Side-chain substitutions in a minibinder against a DUF2726 domain-containing protein

The chemical problem at this site is how to cover a patchwork of apolar and polar groups. The target, a DUF2726 domain-containing protein from a Chloroflexota bacterium, presents a helix bearing alanine, leucine and valine alongside asparagine and threonine, next to a largely polar loop. A binder has to bury the hydrocarbon while replacing the hydrogen bonds that polar groups give up when water leaves.

Target sequence: MAQKRLGCLAIFFPRKGMNPETVALSSAAERLPLAFPYRPRKSMLSAAELVFYNVLKTAIGARFVILLKVGVSDLCEITSREVNQAAFNRIAAKRVDFVLCDPITLAPAVAIELDDSTHYRRDRAERDAFVNEVFRVIGVALIRHRVQSSYDPAALARWIDASLPPPSTRRPLRPAS

Starting sequence of the 76-residue helical minibinder: MSKELLKVIALNMKSIAEMVENADSDNDEEFDLLISMLKIFIKKSKDPEAIKYAKSALKEVQDYVKEKEKRRKAKQ

A model of the two together, with the target as the first chain:
Amino acid sequence: MAQKRLGCLAIFFPRKGMNPETVALSSAAERLPLAFPYRPRKSMLSAAELVFYNVLKTAIGARFVILLKVGVSDLCEITSREVNQAAFNRIAAKRVDFVLCDPITLAPAVAIELDDSTHYRRDRAERDAFVNEVFRVIGVALIRHRVQSSYDPAALARWIDASLPPPSTRRPLRPAS
Amino acid sequence: MSKELLKVIALNMKSIAEMVENADSDNDEEFDLLISMLKIFIKKSKDPEAIKYAKSALKEVQDYVKEKEKRRKAKQ
């Protein structure tokens, strides 16, 4: 049960650790052998994603709102879905880790994916060329960052800024053709 | 500034420590992240008391990981 807990970390970040009541709740949940096999996630983000997220919040401040685990189908509209079911199916299970949105309108501006494995991801990236084209067509930047154990907020801010169009030389979005 | 970097490292160490305490499974990745972040904090901090606590925490985490590995091997 309580092996050597990480009590020394609590000195740095005072918080309640697991207590006997939390353990008992866990045991009680197991004694309800439900045909209904659902339980809450402990976090929406993996450890690596959470580390990135906390730096991302610092790096962008109030300039953007961060949405997490956003479906690609949530970022776009598919015209005539009845006749384009295959287009919907190709993105139905696809999601991105983070989306930076305008803080007033919530319009998506930048989508971010964390990249943990280059070899397996390279094969998937070739299969995901369709998703890359979707992002290009809808005008939302899709950028990828390597997973790291630490990030500099200022460097991350500059990296994000490089993905944005220049504010003063913005081309009109498809004027009347 | 480097104060902003240290604050976010401290926040991340707290966040990962909470994940470890709430998990009931193998947490090798989380411990590796904690060790890495503690080493960075020790290197960049200018607060002697914070460094002292971080070094103690680093040793405790490393000892725990070693003991966990030892127990896993013994059960194989």
């Amino acid at each position: 049960m309580a092996q050597k807990r990480l009590g020394c970390l609590a000195i740095f970040f005072p918080r309640k650790g697991m207590n006997p009541e939390t353990v008992a709740l866990s045991s009680a949940a197991e004694r309800l052998p439900l045909a209904f096999p659902y339980r809450p996630r402990k976090s929406m983000l993996s450890a690596a994603e959470l580390v990135f997220y906390n730096v991302l919040k610092t790096a962008i401040g109030a300039r953007f709102v961060i949405l997490l685990k956003v479906g690609v189908s949530d970022l776009c509209e598919i015209t005539s879905r009845e006749v384009n079911q295959a287009a919907f199916n190709r993105i139905a299970a696809k999601r991105v880790d983070f989306v930076l949105c305008d803080p007033i309108t919530l319009a998506p501006a930048v989508a971010i994916e964390l990249d943990d494995s280059t070899h397996y991801r390279r094969d998937r990236a070739e299969r995901d060329a369709f998703v890359n084209e979707v992002f290009r067509v809808i005008g939302v930047a899709l950028i990828r960052h390597r997973v790291q154990s630490s990030y500099d907020p200022a460097a991350l801010a500059r990296w994000i800024d490089a993905s944005l169009p220049p504010p003063s030389t913005r081309r009109p979005l498809r004027p009347a053709s | 500034m480097s104060k902003e970097l240290l604050k976010v490292i401290a926040l991340n160490m707290k966040s990962i420590a909470e994940m470890v305490e709430n998990a009931d499974s193998d947490n090798d990745e989380e411990f590796d992240l904690l060790i890495s972040m503690l080493k960075i904090f020790i290197k960049k901090s200018k607060d002697p008391e914070a460094i002292k606590y971080a070094k103690s925490a680093l040793k405790e985490v490393q000892d725990y990981v070693k003991e966990k590995e030892k127990r896993r091997k013994a059960k194989q």

The structures and binding outcomes here are all predictions, with no affinity measurements behind them.

In the starting model, the binder's first helix lies along the target helix from A47 to T58. Its second helix reaches target A47 and S149, and its third touches target C8 and I11. Each mutant is made from, and compared with, the best design so far, the incumbent.

Changing M to F at position 13 of the binder is predicted to diminish binding. The methionine, on the first helix, rests against target F12, whereas the mutant has no reliably modelled placement. A rigid ring may fit poorly where a flexible chain can adapt, but that is an inference. The starting design stays.

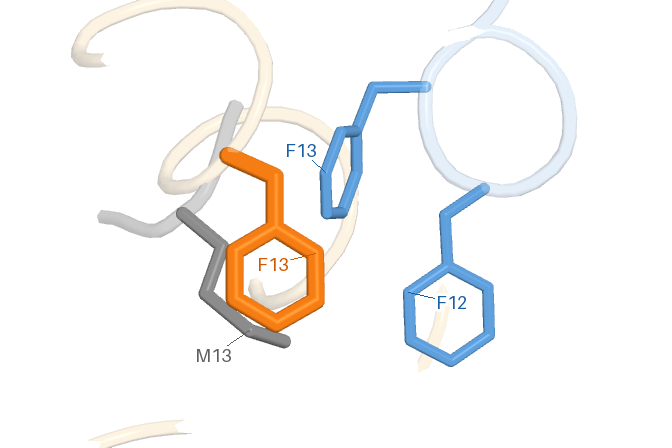
M to F at position 13, laid onto the earlier pose near target F12 and F13, with the old side chain gray, the new one orange and target residues blue. Dashes in these pictures mark polar contacts in a single prediction; the discussion ignores those that don't recur across predictions.

With A to G at position 23, the mutant comes out ahead in the prediction and becomes the incumbent. This loop position only grazes target K42 before and after, but binder L34 gains a contact with target F12. Glycine allows backbone angles that alanine disfavors, which may let the helices settle differently.

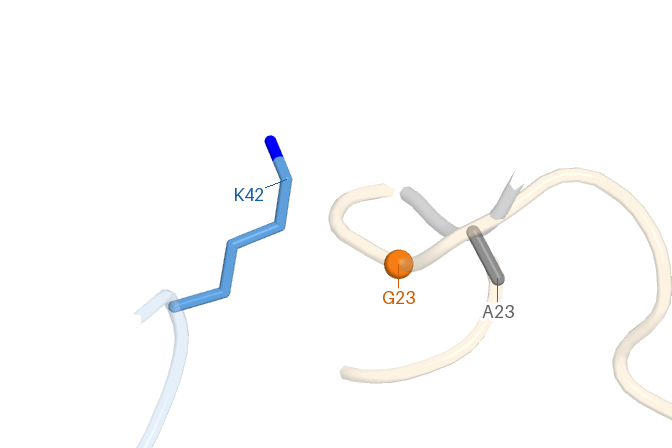
A to G at position 23, beside target K42.

Substituting N to R at position 12 is predicted to be strongly deleterious. Binder N12 lies against target V51 and hydrogen bonds to both the V51 backbone and target N54. With arginine, no dependable complex emerges. A compact amide can donate and accept hydrogen bonds at close quarters, a job for which a long cation is probably unsuited.

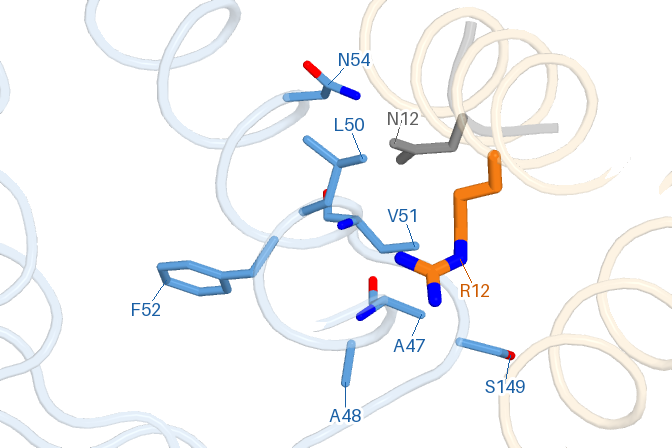
N to R at position 12, laid onto the earlier pose among target A47, A48, L50, V51, F52, N54 and S149.

M to V at position 1 is predicted to be neutral, so methionine stays. Neither side chain holds a steady contact with the target in this comparison, as one might expect at a loose chain end.

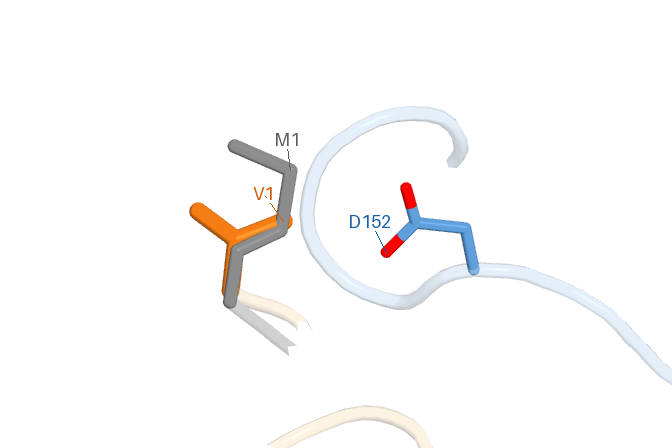
M to V at position 1 near target D152, with the old binder laid onto the new pose.

The mutant carrying A to Y at position 57 comes out far behind in the prediction. In the incumbent, this third-helix alanine has no persistent target contact, so the loss of a direct interaction cannot explain why the mutant lacks a credible placement. Perhaps the large ring crowds the binder's own helices or the nearby target.

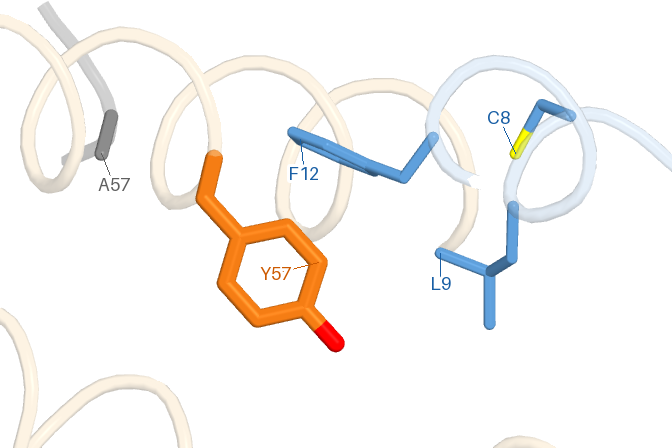
A to Y at position 57, with target C8, L9 and F12.

I to L at position 9 is predicted to boost binding, and the substitution is carried forward. Both isomers just brush target S150, and the contact between binder L34 and target F12 disappears, so the contacts do not account for the gain. Leucine's greater preference for a helix is one possible reason.

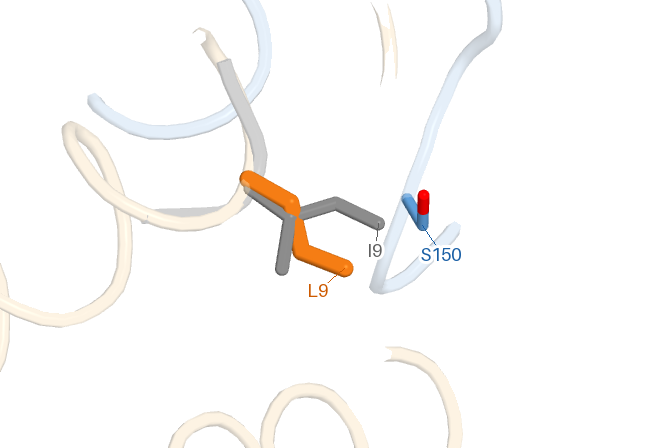
I to L at position 9, next to target S150.

Back in the binder loop, G to Q at position 23 is predicted to diminish binding sharply. Glutamine keeps the glancing contact with target K42 and adds another with target Q3. Binder K14 and E18 also come to lie against target F13, and binder A17 against target L9, so added contacts need not mean a better design. Glycine outranks both alanine and glutamine here, which suggests that backbone freedom matters.

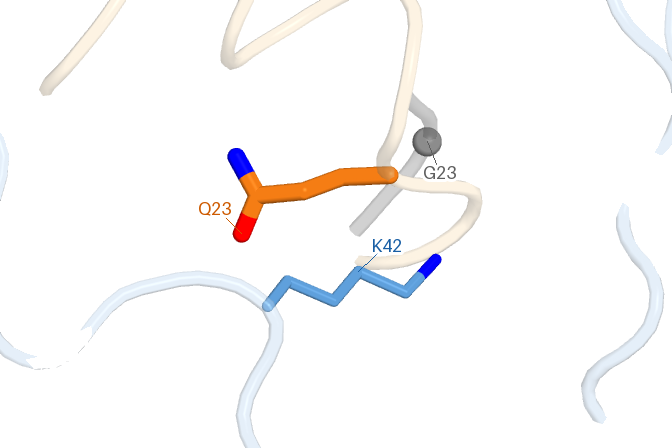
G to Q at position 23 beside target K42, with the old binder laid onto the new pose.

S to D at position 25 puts the mutant far behind in the prediction. The loop serine has no stable partner on the target, and the mutant cannot be placed with confidence, leaving the contacts uninformative. Another carboxylate in an already acidic loop might disturb its shape.

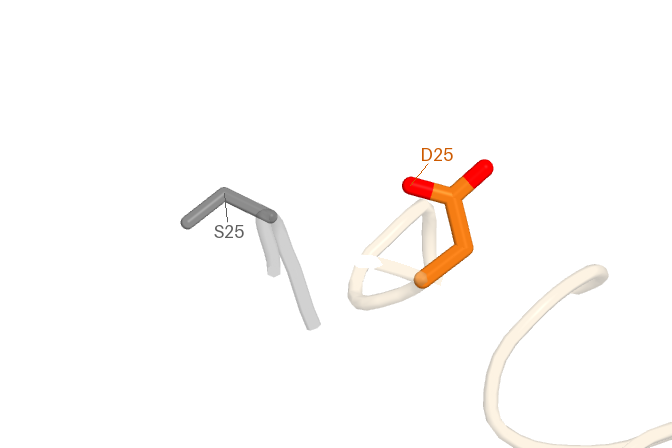
S to D at position 25, laid onto the earlier pose, with no target residue close enough to draw.

On the first helix, V to T at position 8 is predicted to be deleterious. The incumbent's valine nestles against target N54, V55 and P153. Threonine keeps P153 and picks up target T58, but lets go of N54 and V55. The two side chains are nearly the same shape, so the likely cost is a hydroxyl in a spot that suits a methyl.

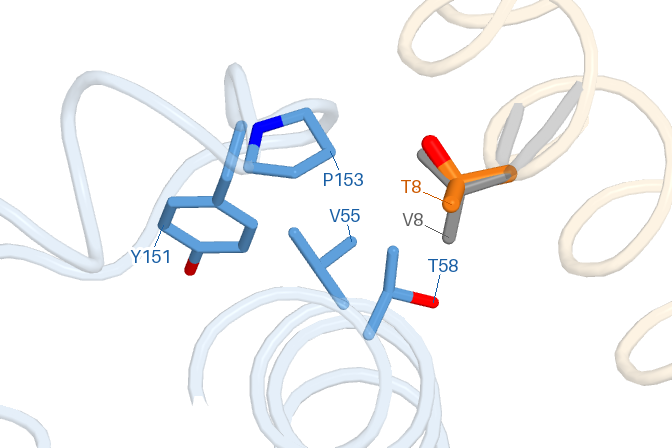
V to T at position 8 with target V55, T58, Y151 and P153, the old binder laid onto the new pose.

L to Q at position 11 comes out behind in the prediction. Leucine leans on target N54, while glutamine hardly reaches it, and a new contact between binder V8 and target T58 does not compensate. Although asparagine is polar, it seems better served from this side by an apolar cover than by another amide.

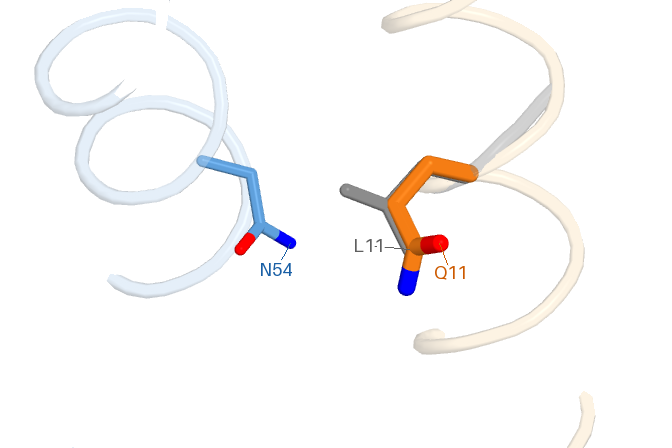
L to Q at position 11 beside target N54, with the old binder laid onto the new pose.

The charge reversal E to R at position 30 of the binder is predicted to diminish binding. The glutamate, on the second helix, sits against target A47, which arginine only skims. Alanine offers no charge to pair with, so looser packing may be responsible, though a longer-range electrostatic effect is also possible.

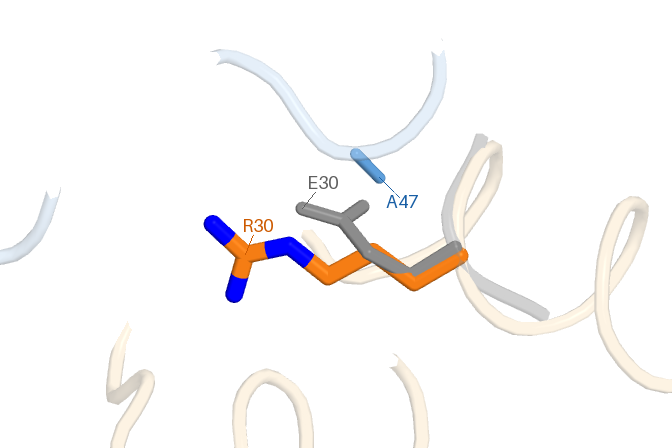
E to R at binder position 30 near target A47, with the old binder laid onto the new pose.

For M to F at position 1, the predicted effect is deleterious. In the present incumbent the methionine contacts target A154. Phenylalanine finds no lasting contact, and the binder shifts on the target. Valine was tested when methionine had no steady contact to lose, which may explain why that substitution was predicted to be neutral.

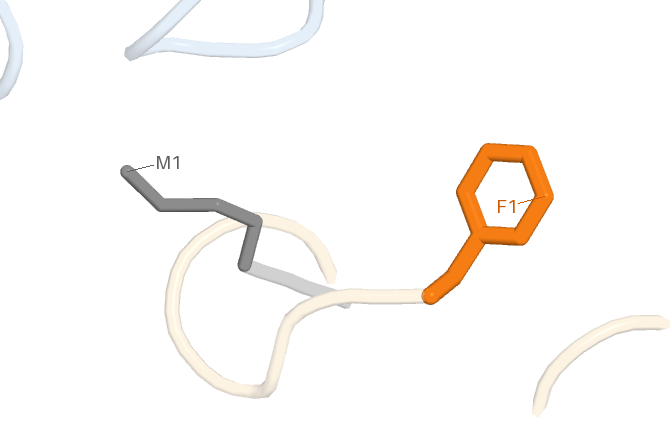
M to F at position 1, the old binder laid onto the new pose, with no target residue close enough to draw.

L to S at position 33 is predicted to diminish binding severely. From the second helix, leucine spans target A47 and S149, and with serine there is no trustworthy model of the complex. A small polar side chain presumably leaves that surface uncovered and may also weaken the helix.

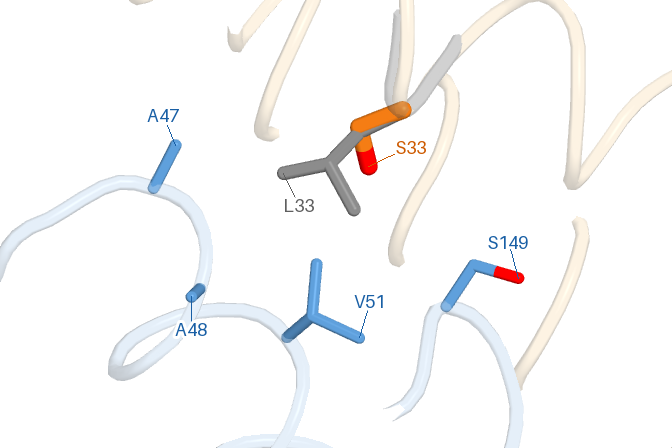
L to S at position 33, laid onto the earlier pose among target A47, A48, V51 and S149.

At the same site, L to I at position 33 comes out behind in the prediction. Isoleucine holds on to target A47 but trades target S149 for A48, and a salt bridge between binder D24 and target K42 is lost. Taken with serine, this suggests that apolar bulk keeps the binder seated, while leucine's branching farther from the backbone gives the better fit.

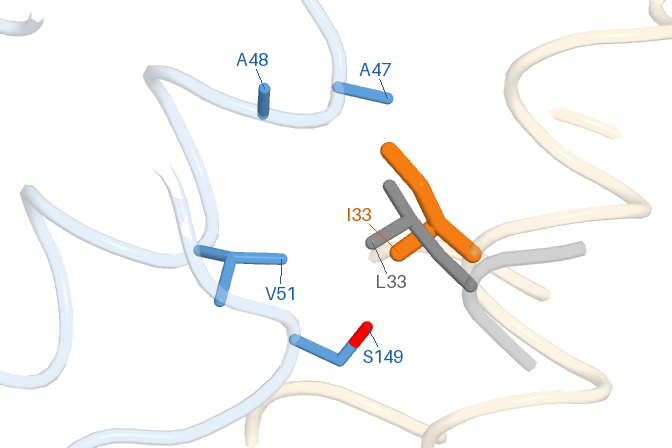
L to I at position 33, with target A47, A48, V51 and S149.

The substitution S to Q at position 15 is predicted to be neutral, and serine is retained. Either residue touches target L50 and hydrogen bonds to target N54, although in the mutant binder M19 loses its contact with L50. The position appears to tolerate a longer side chain that preserves the hydrogen bond.

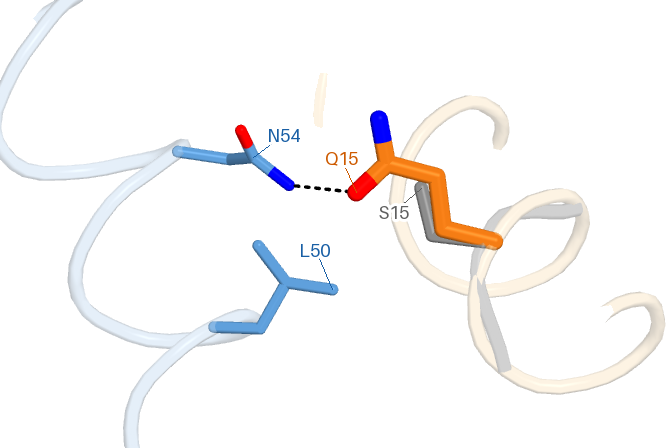
S to Q at position 15 with target L50 and N54, the old binder laid onto the new pose.

L to Y at position 5 is predicted to be beneficial, and this mutant becomes the incumbent. Leucine contacts only target P153. Tyrosine lies along target Y151, D152 and P153 and hydrogen bonds to target S150, while binder S2 gains hydrogen bonds to D152, including through backbone. A broad ring with a polar tip plausibly suits a loop that offers both a packing surface and hydrogen-bonding partners.

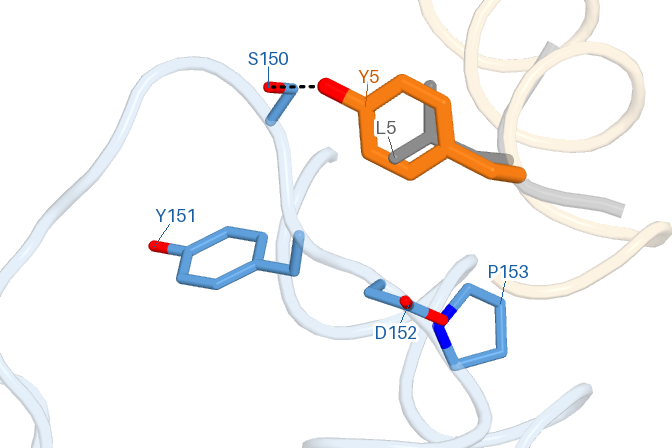
L to Y at position 5 with target S150, Y151, D152 and P153, the old binder laid onto the new pose.

The best design of the series therefore combines A to G at position 23, I to L at position 9 and L to Y at position 5. It comes out far ahead of the start in the prediction, and its interface is modelled with confidence.

Final sequence: MSKEYLKVLALNMKSIAEMVENGDSDNDEEFDLLISMLKIFIKKSKDPEAIKYAKSALKEVQDYVKEKEKRRKAKQ

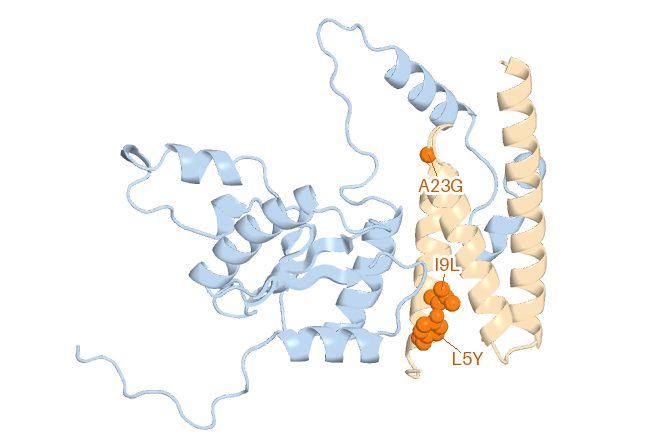
The whole final complex, with the target pale blue, the binder pale orange and the side chains that differ from the start as orange spheres.

What the predictions favor against this target is a mostly aliphatic helical face with a few well-placed polar groups. On the binder, that means apolar V8 and L11 around target N54, the compact amide of N12 bonding to target V51 and N54, and serine or glutamine at position 15. Tyrosine at position 5 extends the interface along the target loop, while binder L33 and E30 cover target A47. Binder E4, I16, M19 and M37 also rest on the target helix in the final model, though no mutant tests them. At the margins, leucine is preferred at position 9 and glycine at position 23, probably for conformational reasons.

The predictions disfavor the polar replacements tried at binder positions 8, 11 and 33, isoleucine at 33, arginine at 12 or 30, and glutamine at 23 or aspartate at 25 in the loop. They also disfavor the aromatic rings tried at positions 1, 13 and 57. In this series, added bulk is predicted to help only at position 5, where the side chain finds both a surface to lie on and a partner for its hydroxyl.